# A nanobody against the putative N-acetyltransferase YdgE

Our target is YdgE from Tengunoibacter tsumagoiensis, possibly a single domain of it: MYLTPFTEPEFEHYLSYAVKEYGEEIAKSGHRSAEAAQTQARQQYQELFPQRLESPDQYIFSIEDDSIGQKVGLIWFGVMRQGEKKRAFVYDVRIQPEFRRRGYGEQAFILLEEKVRALGLHEIGLHVFGHNQGARALYQKLGYAETNIQMSKQIS

Our binder starts as this nanobody: QVKLEESGGGLVQAGGSLRLSCAASGRTDRLFSMGWFRQTPGKERELVAAIGLRYGTTHYADSVKGRFTISRDNAKSTVYLQMNSLKPEDTAVYYCAAFALPPYNDYWGPGTQVTVSS

This is the structural model for those sequences.
């Protein structure tokens, strides 16, 4: 199993649904129409990838299982500056539904660590929803520590 | 988690200039884009200008192209909107906004009034 860099067709396919999903999240705020939200989402992805797959400090890969000859998901991280330090941050991880619970997510993150280390970096950040118990358990197993926790309580 | 504070709004004559500032504080490390939106009563917020924080890529509404300039100072986590050749139709509440990638979040300032008199 290994991480393969996206091809241009794969990137186009990813953008087609990632932009749509982000535009739907923008529209939920209620400040803009669905059409305006989709326009904003397209513009913001152009800001993220001004040189598409050649954009500096952006790394997007297919997760590939060569034993079955299939790409089972994707992982995207960027390199971020924080003061004098650089670190990696994982922006998106997706395993196709039919391939979930087969260890692909864990193996993808192990391979990601190799990529990050090869860049001379020693920290990987990510964000996970509190209700996502499976992902939280995986990240704890991989040695991630919680740094920020946002909590809320509904009161009557 | 991210707080935005606008400054620089006010009253100005047509043809005049204003400079808006927006300082971001808190957890700014996940922000990838900031910009300015404006709103008049009864209408949705419309984009005025945006700037990518990593690469400096800019975008402008057609109605302000050539008159407005967005810029950034990443060391201060601040973006600026230089507004030149102001027209009465630029009168609006101007909101600073910031955007983070997954989880997708937007953050908004309280807004600052810009009024352009003829």
């Amino acid at each position: 199993m290994y991480l393969t860099p996206f091809t241009e067709p794969e990137f186009e396919h990813y953008l087609s649904y990632a932009v749509k999903e982000y535009g739907e999240e923008i529209a939920k705020s209620g400040h803009r129409s669905a059409e305006a939200a989709q326009t904003q989402a397209r513009q913001q992805y152009q800001e993220l990838f001004p040189q598409r797959l050649e954009s500096p400090d952006q790394y997007i890969f297919s997760i590939e299982d060569d034993s079955i000859g299939q790409k089972v998901g994707l992982i995207w991280f960027g390199v971020m500056r924080q003061g004098e330090k650089k670190r990696a941050f994982v922006y998106d991880v997706r395993i196709q539904p039919e391939f979930r619970r087969r260890g692909y997510g864990e193996q993808a993150f192990i391979l990601l660590e190799e990529k990050v280390r090869a860049l001379g970096l020693h920290e990987i950040g990510l964000h996970v929803f509190g209700h996502n118990q499976g992902a939280r358990a995986l990240y704890q197993k991989l040695g991630y520590a919680e740094t920020n926790i946002q909590m809320s309580k509904q009161i009557s | 988690q991210v707080k935005l504070e606008e400054s620089g709004g006010g009253l100005v004559q047509a043809g005049g200039s204003l400079r808006l500032s927006c300082a971001a504080s808190g957890r700014t490390d996940r922000l990838f884009s900031m910009g300015w939106f404006r709103q008049t009563p009864g209408k949705e917020r419309e984009l005025v200008a945006a700037i990518g924080l990593r690469y400096g890529t800019t975008h402008y509404a057609d109605s302000v192209k050539g008159r407005f300039t967005i810029s950034r100072d990443n060391a201060k986590s601040t973006v600026y909107l230089q507004m030149n050749s102001l027209k009465p139709e630029d009168t609006a509440v101007y909101y600073c906004a910031a955007f983070a990638l997954p989880p997708y979040n937007d953050y908004w300032g309280p807004g600052t009034q810009v009024t352009v008199s003829s």

Numbering runs sequentially along each chain, with no antibody scheme. All structures and effects here come from prediction, and real binding may differ.

Let's look at the site. The target offers a helical surface carrying Tyr22, Gln40, Gln44, Glu47 and Leu48, flanked by strands bearing Tyr91 and a loop bearing Arg32. The binder meets it with all three CDR loops and part of its framework. We compare each trial with the parent sequence, the best design so far.

## Salt bridges and loop packing

We begin by making D29Q+P102F+D106Y in the binder, and the predicted outcome is a steep decline in binding. In the parent sequence, Asp29 and Asp106 form salt bridges with the target's Arg87 and Arg32, while Pro102 grazes its Tyr91. The mutations remove both charges and add a bulky ring. The variant has no reliable placement, and we cannot single out a cause.

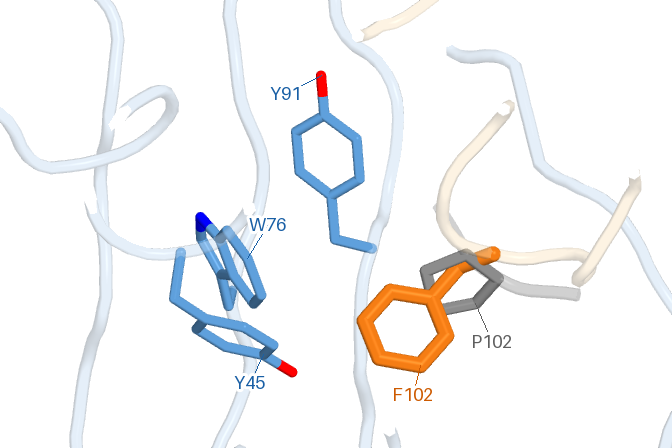
P102F near the target's Tyr45, Trp76 and Tyr91, with the old side chain gray, the new one orange and target residues blue. Only one of the repeated predictions is pictured each time, with dashes for its possible hydrogen bonds; the text goes by what most predictions agree on, which may be fewer bonds.

Next we model S33H+Y55L, which appears to impair binding. In CDR1, His33 packs against the target's Gln44 and Glu47, where serine hydrogen-bonded to Glu47. In CDR2, Leu55 keeps touching the target's Pro50 and gains contact with Glu47, but loses tyrosine's packing and hydrogen bond at Pro56. The new contacts apparently fail to compensate.

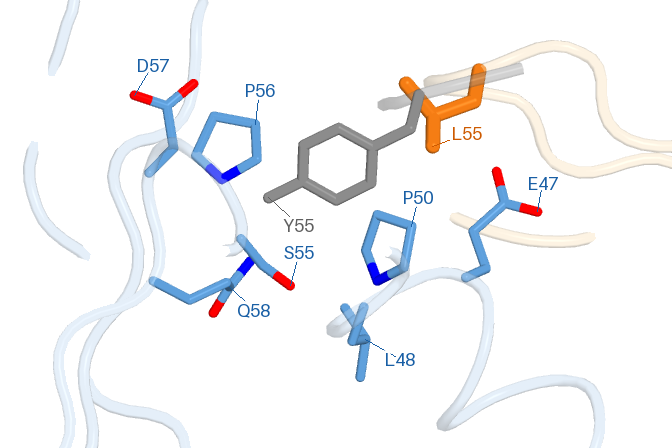
Y55L beside the target's Glu47, Pro50 and Pro56.

With F99P, the binder is predicted to hold the target less firmly. Proline still packs against the target's Gln40, as phenylalanine does, but the binder's Phe32, Thr57 and Tyr104 each lose some packing. Proline restricts the backbone, so it may reshape CDR3 and unsettle the wider fit.

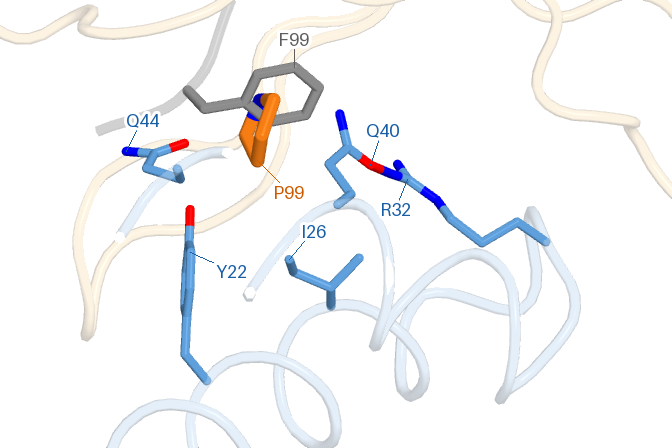
F99P with the target's Tyr22, Gln40 and Gln44.

Following F32Y+R54Q, computed affinity falls sharply. The parent's Phe32 lies against the target's Tyr22, Gln44 and Leu48, and its Arg54 hydrogen-bonds to Tyr91 and the Val79 backbone. An added hydroxyl could crowd the first site, and glutamine may fall short of the second. Without a dependable model of the complex, these remain guesses.

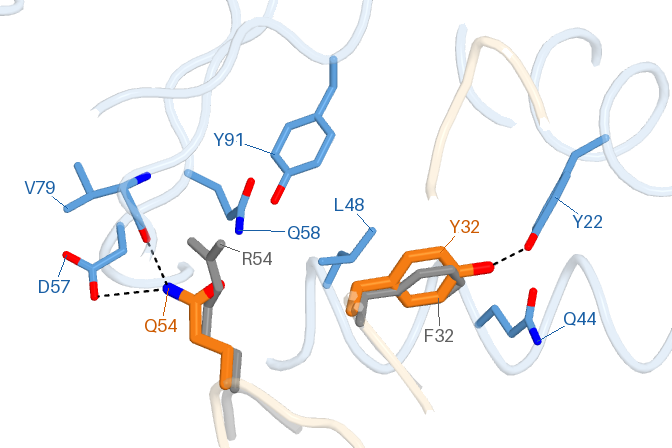
F32Y+R54Q among the target's Tyr22, Leu48, Val79 and Tyr91.

With D106R, the modeled binder appears to bind far less tightly. Here a lone mutation, in CDR3, leaves the position on the target uncertain. Aspartate pairs with the target's Arg32, so arginine probably turns attraction into repulsion.

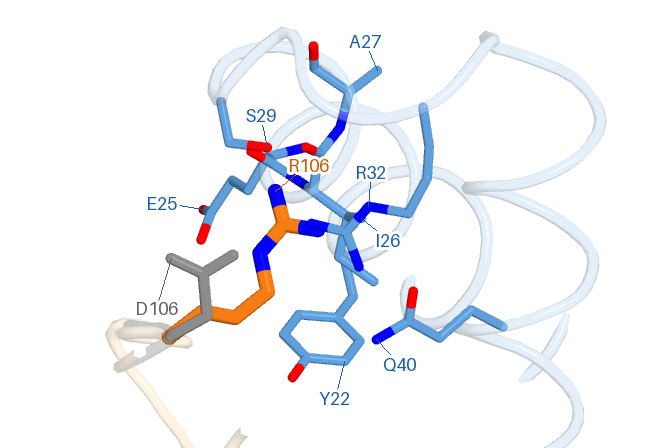
D106R, laid onto the earlier design's pose, near the target's Ser29 and Arg32.

## CDR1 and its neighbors

The binder bearing D29E+F32I+S33R is expected to stick much worse than the parent sequence. Glutamate keeps the charge that pairs with the target's Arg87, but lengthens the side chain. Isoleucine removes the ring beside the target's Tyr22, and arginine replaces the small serine facing Glu47. No convincing complex emerges, and any of these could be responsible.

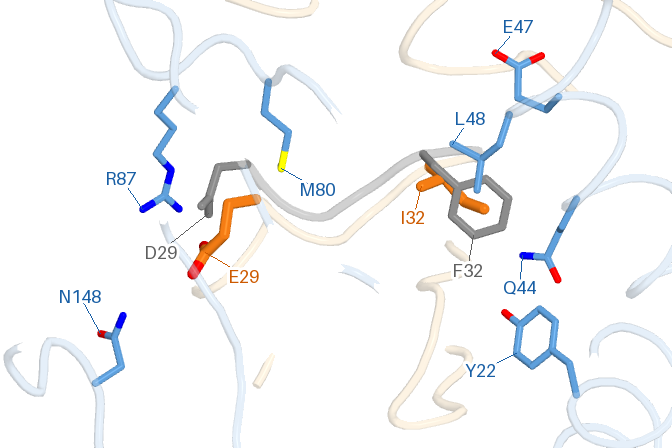
F32I and D29E with the target's Tyr22, Leu48 and Arg87.

Now we make L101T, and the predicted outcome is a decline. This CDR3 leucine packs against the target's Leu48 and Tyr91. Threonine keeps Tyr91 and picks up Met80, but lets go of Leu48. A shorter, more polar side chain probably fills this hydrophobic patch less well.

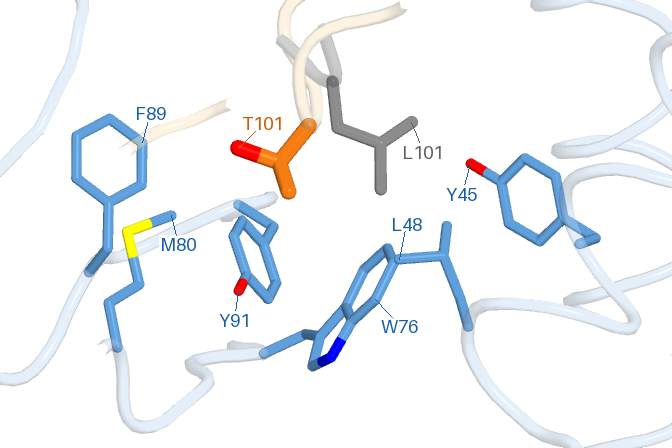
L101T among the target's Leu48, Met80 and Tyr91.

Modeling G52D+Y55L+Y104F suggests impaired binding. Asp52, like glycine, only brushes the target's Glu47, but brings a like charge toward it. Leu55 keeps the packing on the target's Pro50 and Pro56 without tyrosine's hydrogen bond. Phe104 stays against the target's Tyr22 and exchanges Glu25 for Tyr45. New hydrogen bonds elsewhere seem not to make up the difference.

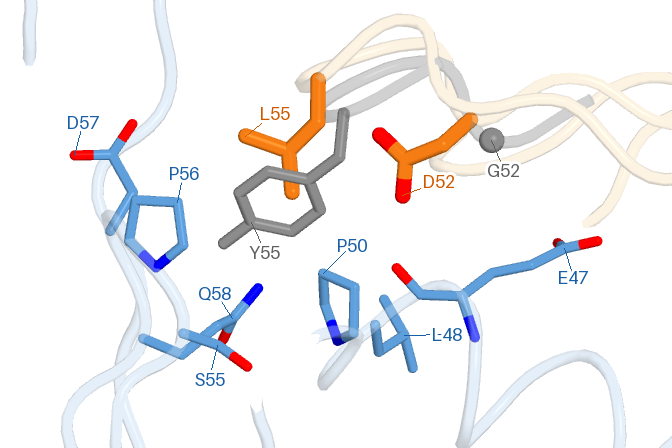
Y55L and G52D near the target's Glu47, Pro50 and Pro56.

With S33D+F99I, the binder is predicted to hold the target far less firmly, and its placement becomes unreliable. Aspartate puts a negative charge where serine hydrogen-bonds to the target's Glu47, while isoleucine removes the ring lying on its Gln40. Repulsion and poorer packing are both plausible.

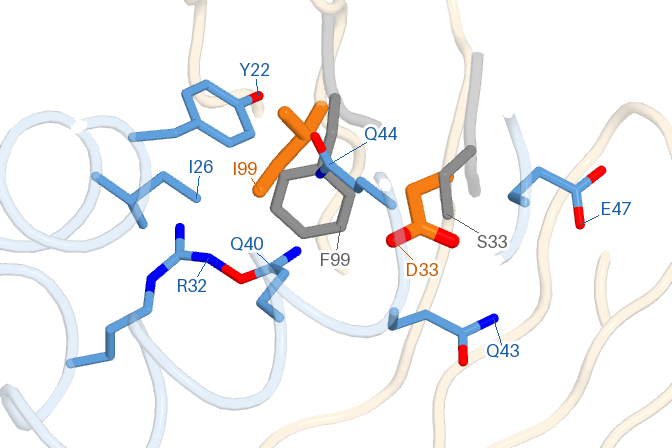
F99I and S33D with the target's Gln40, Gln44 and Glu47.

Following L31N, computed affinity rises greatly. Leu31 in CDR1 has no steady target contact, and asparagine merely grazes the target's Met80 and Tyr91, so local contacts explain little. But look at the framework: the binder's Arg45 now packs against the target's Arg32 and hydrogen-bonds, backbone to backbone, with the target's Ser33. The binder's Leu47 also meets the target's Thr39. Perhaps the polar residue lets the whole nanobody settle differently. We carry L31N forward.

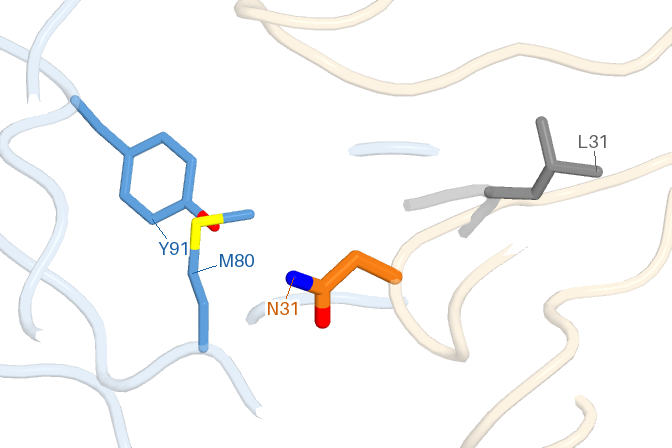
L31N near the target's Met80 and Tyr91, with the old binder laid onto the new pose.

## Along the Gln43 and Glu47 helix

With S33N, the modeled binder appears to bind less tightly. In our new parent sequence, the binder's Ser33 hydrogen-bonds to the target's Gln43. Asparagine keeps that bond and adds packing against Glu47. The contacts don't explain the loss, though space may be tight.

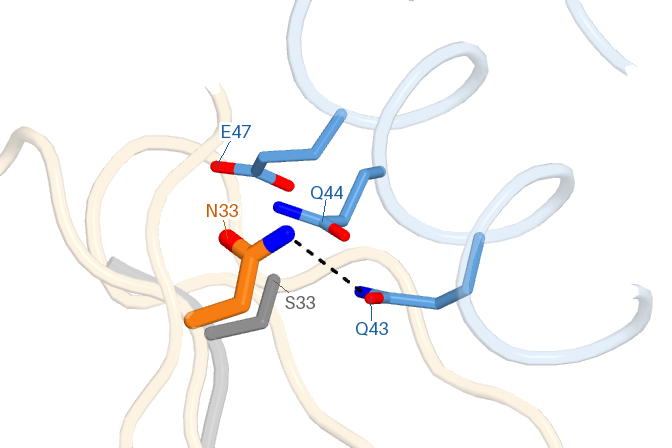
S33N beside the target's Gln43, Gln44 and Glu47.

The binder bearing R54K+A100R+P102G is expected to stick better than the parent sequence. By now, Arg54 forms a salt bridge with the target's Asp57 but sits close to its positive Arg81. Lysine keeps the bridge without that close approach. Arg100 retains alanine's backbone hydrogen bond to the target's Tyr22 and adds one to Gln44, while Gly102 may give CDR3 more freedom. We cannot divide the credit, and all three mutations go forward.

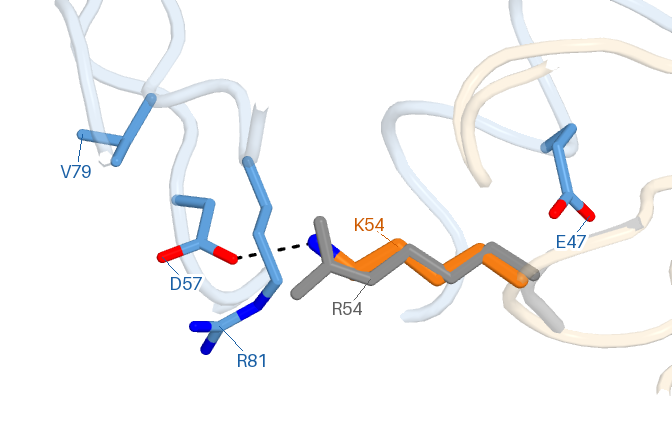
R54K with the target's Glu47, Asp57 and Arg81.

We then make S33N+L53Y, and predicted binding declines. Asn33 lacks serine's hydrogen bond to the target's Gln43, and Tyr53, like leucine, makes only glancing contact near Glu47. The binder's Thr57 also loses its hold on the target's Gln43, Gln46 and Glu47. The added bulk may nudge CDR2 off this helix.

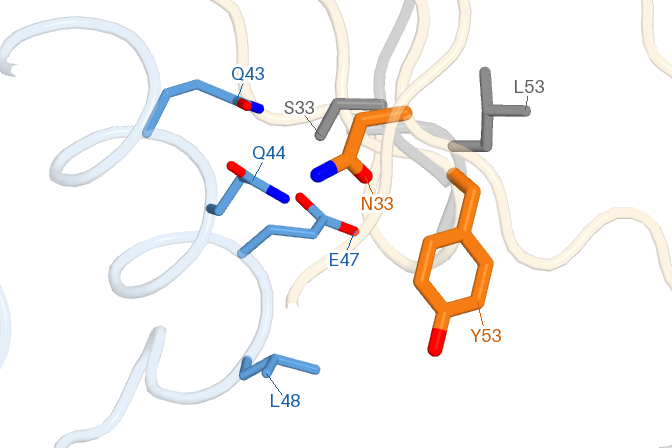
S33N+L53Y along the target's Gln43, Gln44, Glu47 and Leu48.

## The rim of the interface

Next we model R30D+N105H, which appears to leave binding about the same. Neither original residue has a steady target contact. Asp30 just brushes the target's Arg81, apparently too lightly for the opposite charges to help, and His105 finds no partner. The parent sequence stays.

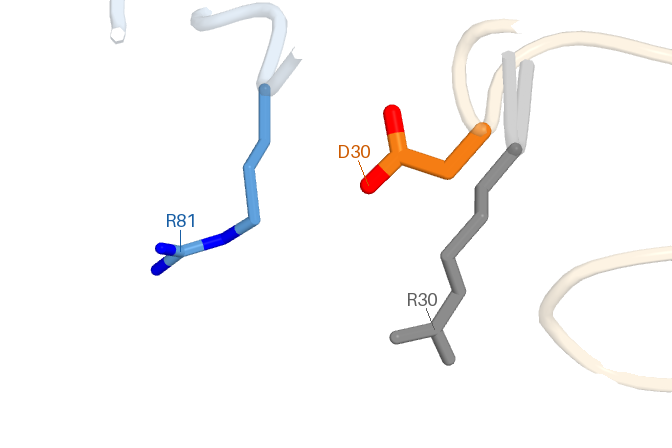
R30D near the target's Arg81.

With Y55H+N105H, the binder is predicted to hold the target more firmly. His55 preserves tyrosine's packing against the target's Glu47, Pro50 and Pro56, along with its backbone hydrogen bond to Glu47. His105 again has no steady contact. Position 55 seems the likelier source, but it is not isolated, and unchanged contacts cannot explain the gain. We keep both mutations.

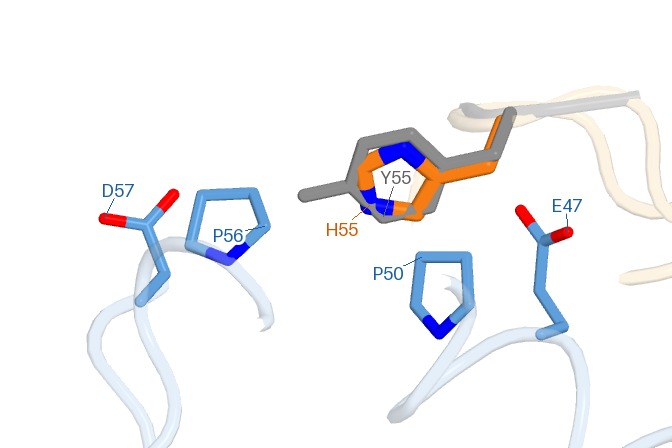
Y55H against the target's Glu47, Pro50 and Pro56.

## The whole interface

The best design carries L31N+R54K+Y55H+A100R+P102G+N105H. It has a confidently modeled interface and is predicted to bind far better than the start.

Here is its sequence: QVKLEESGGGLVQAGGSLRLSCAASGRTDRNFSMGWFRQTPGKERELVAAIGLKHGTTHYADSVKGRFTISRDNAKSTVYLQMNSLKPEDTAVYYCAAFRLGPYHDYWGPGTQVTVSS

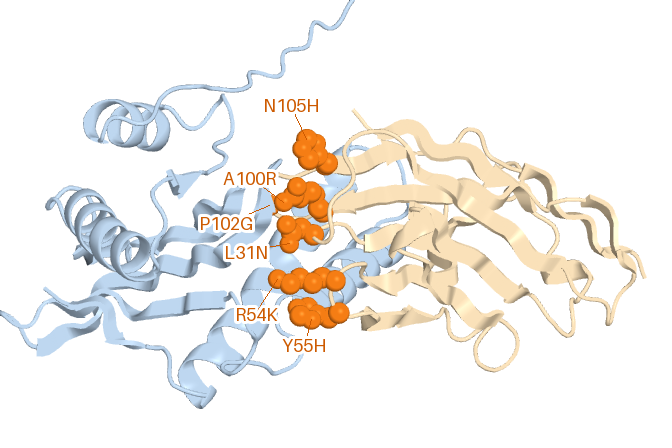
The final complex, with the target pale blue, the binder pale orange and side chains that differ from the start as orange spheres.

So what does this target want? In CDR3, the predictions favor an acidic residue at 106 facing the target's Arg32, hydrophobic leucine at 101 against its Leu48 and Tyr91, and phenylalanine at 99 on its Gln40. In CDR1, they favor polar asparagine over leucine at 31, and a small hydrogen-bonding serine at 33.

In CDR2, the favored design has lysine at 54 for the target's Asp57, a ring at 55 against its prolines, and Thr57 gripping the Glu47 helix. The framework adds packing around the target's Arg32 and Thr39.

The predictions argue against a positive charge at 106, proline at 99, threonine at 101 and, more tentatively, larger residues at 33. Leucine at 55 and replacements for Phe32 fare poorly too, but we see them only alongside other mutations.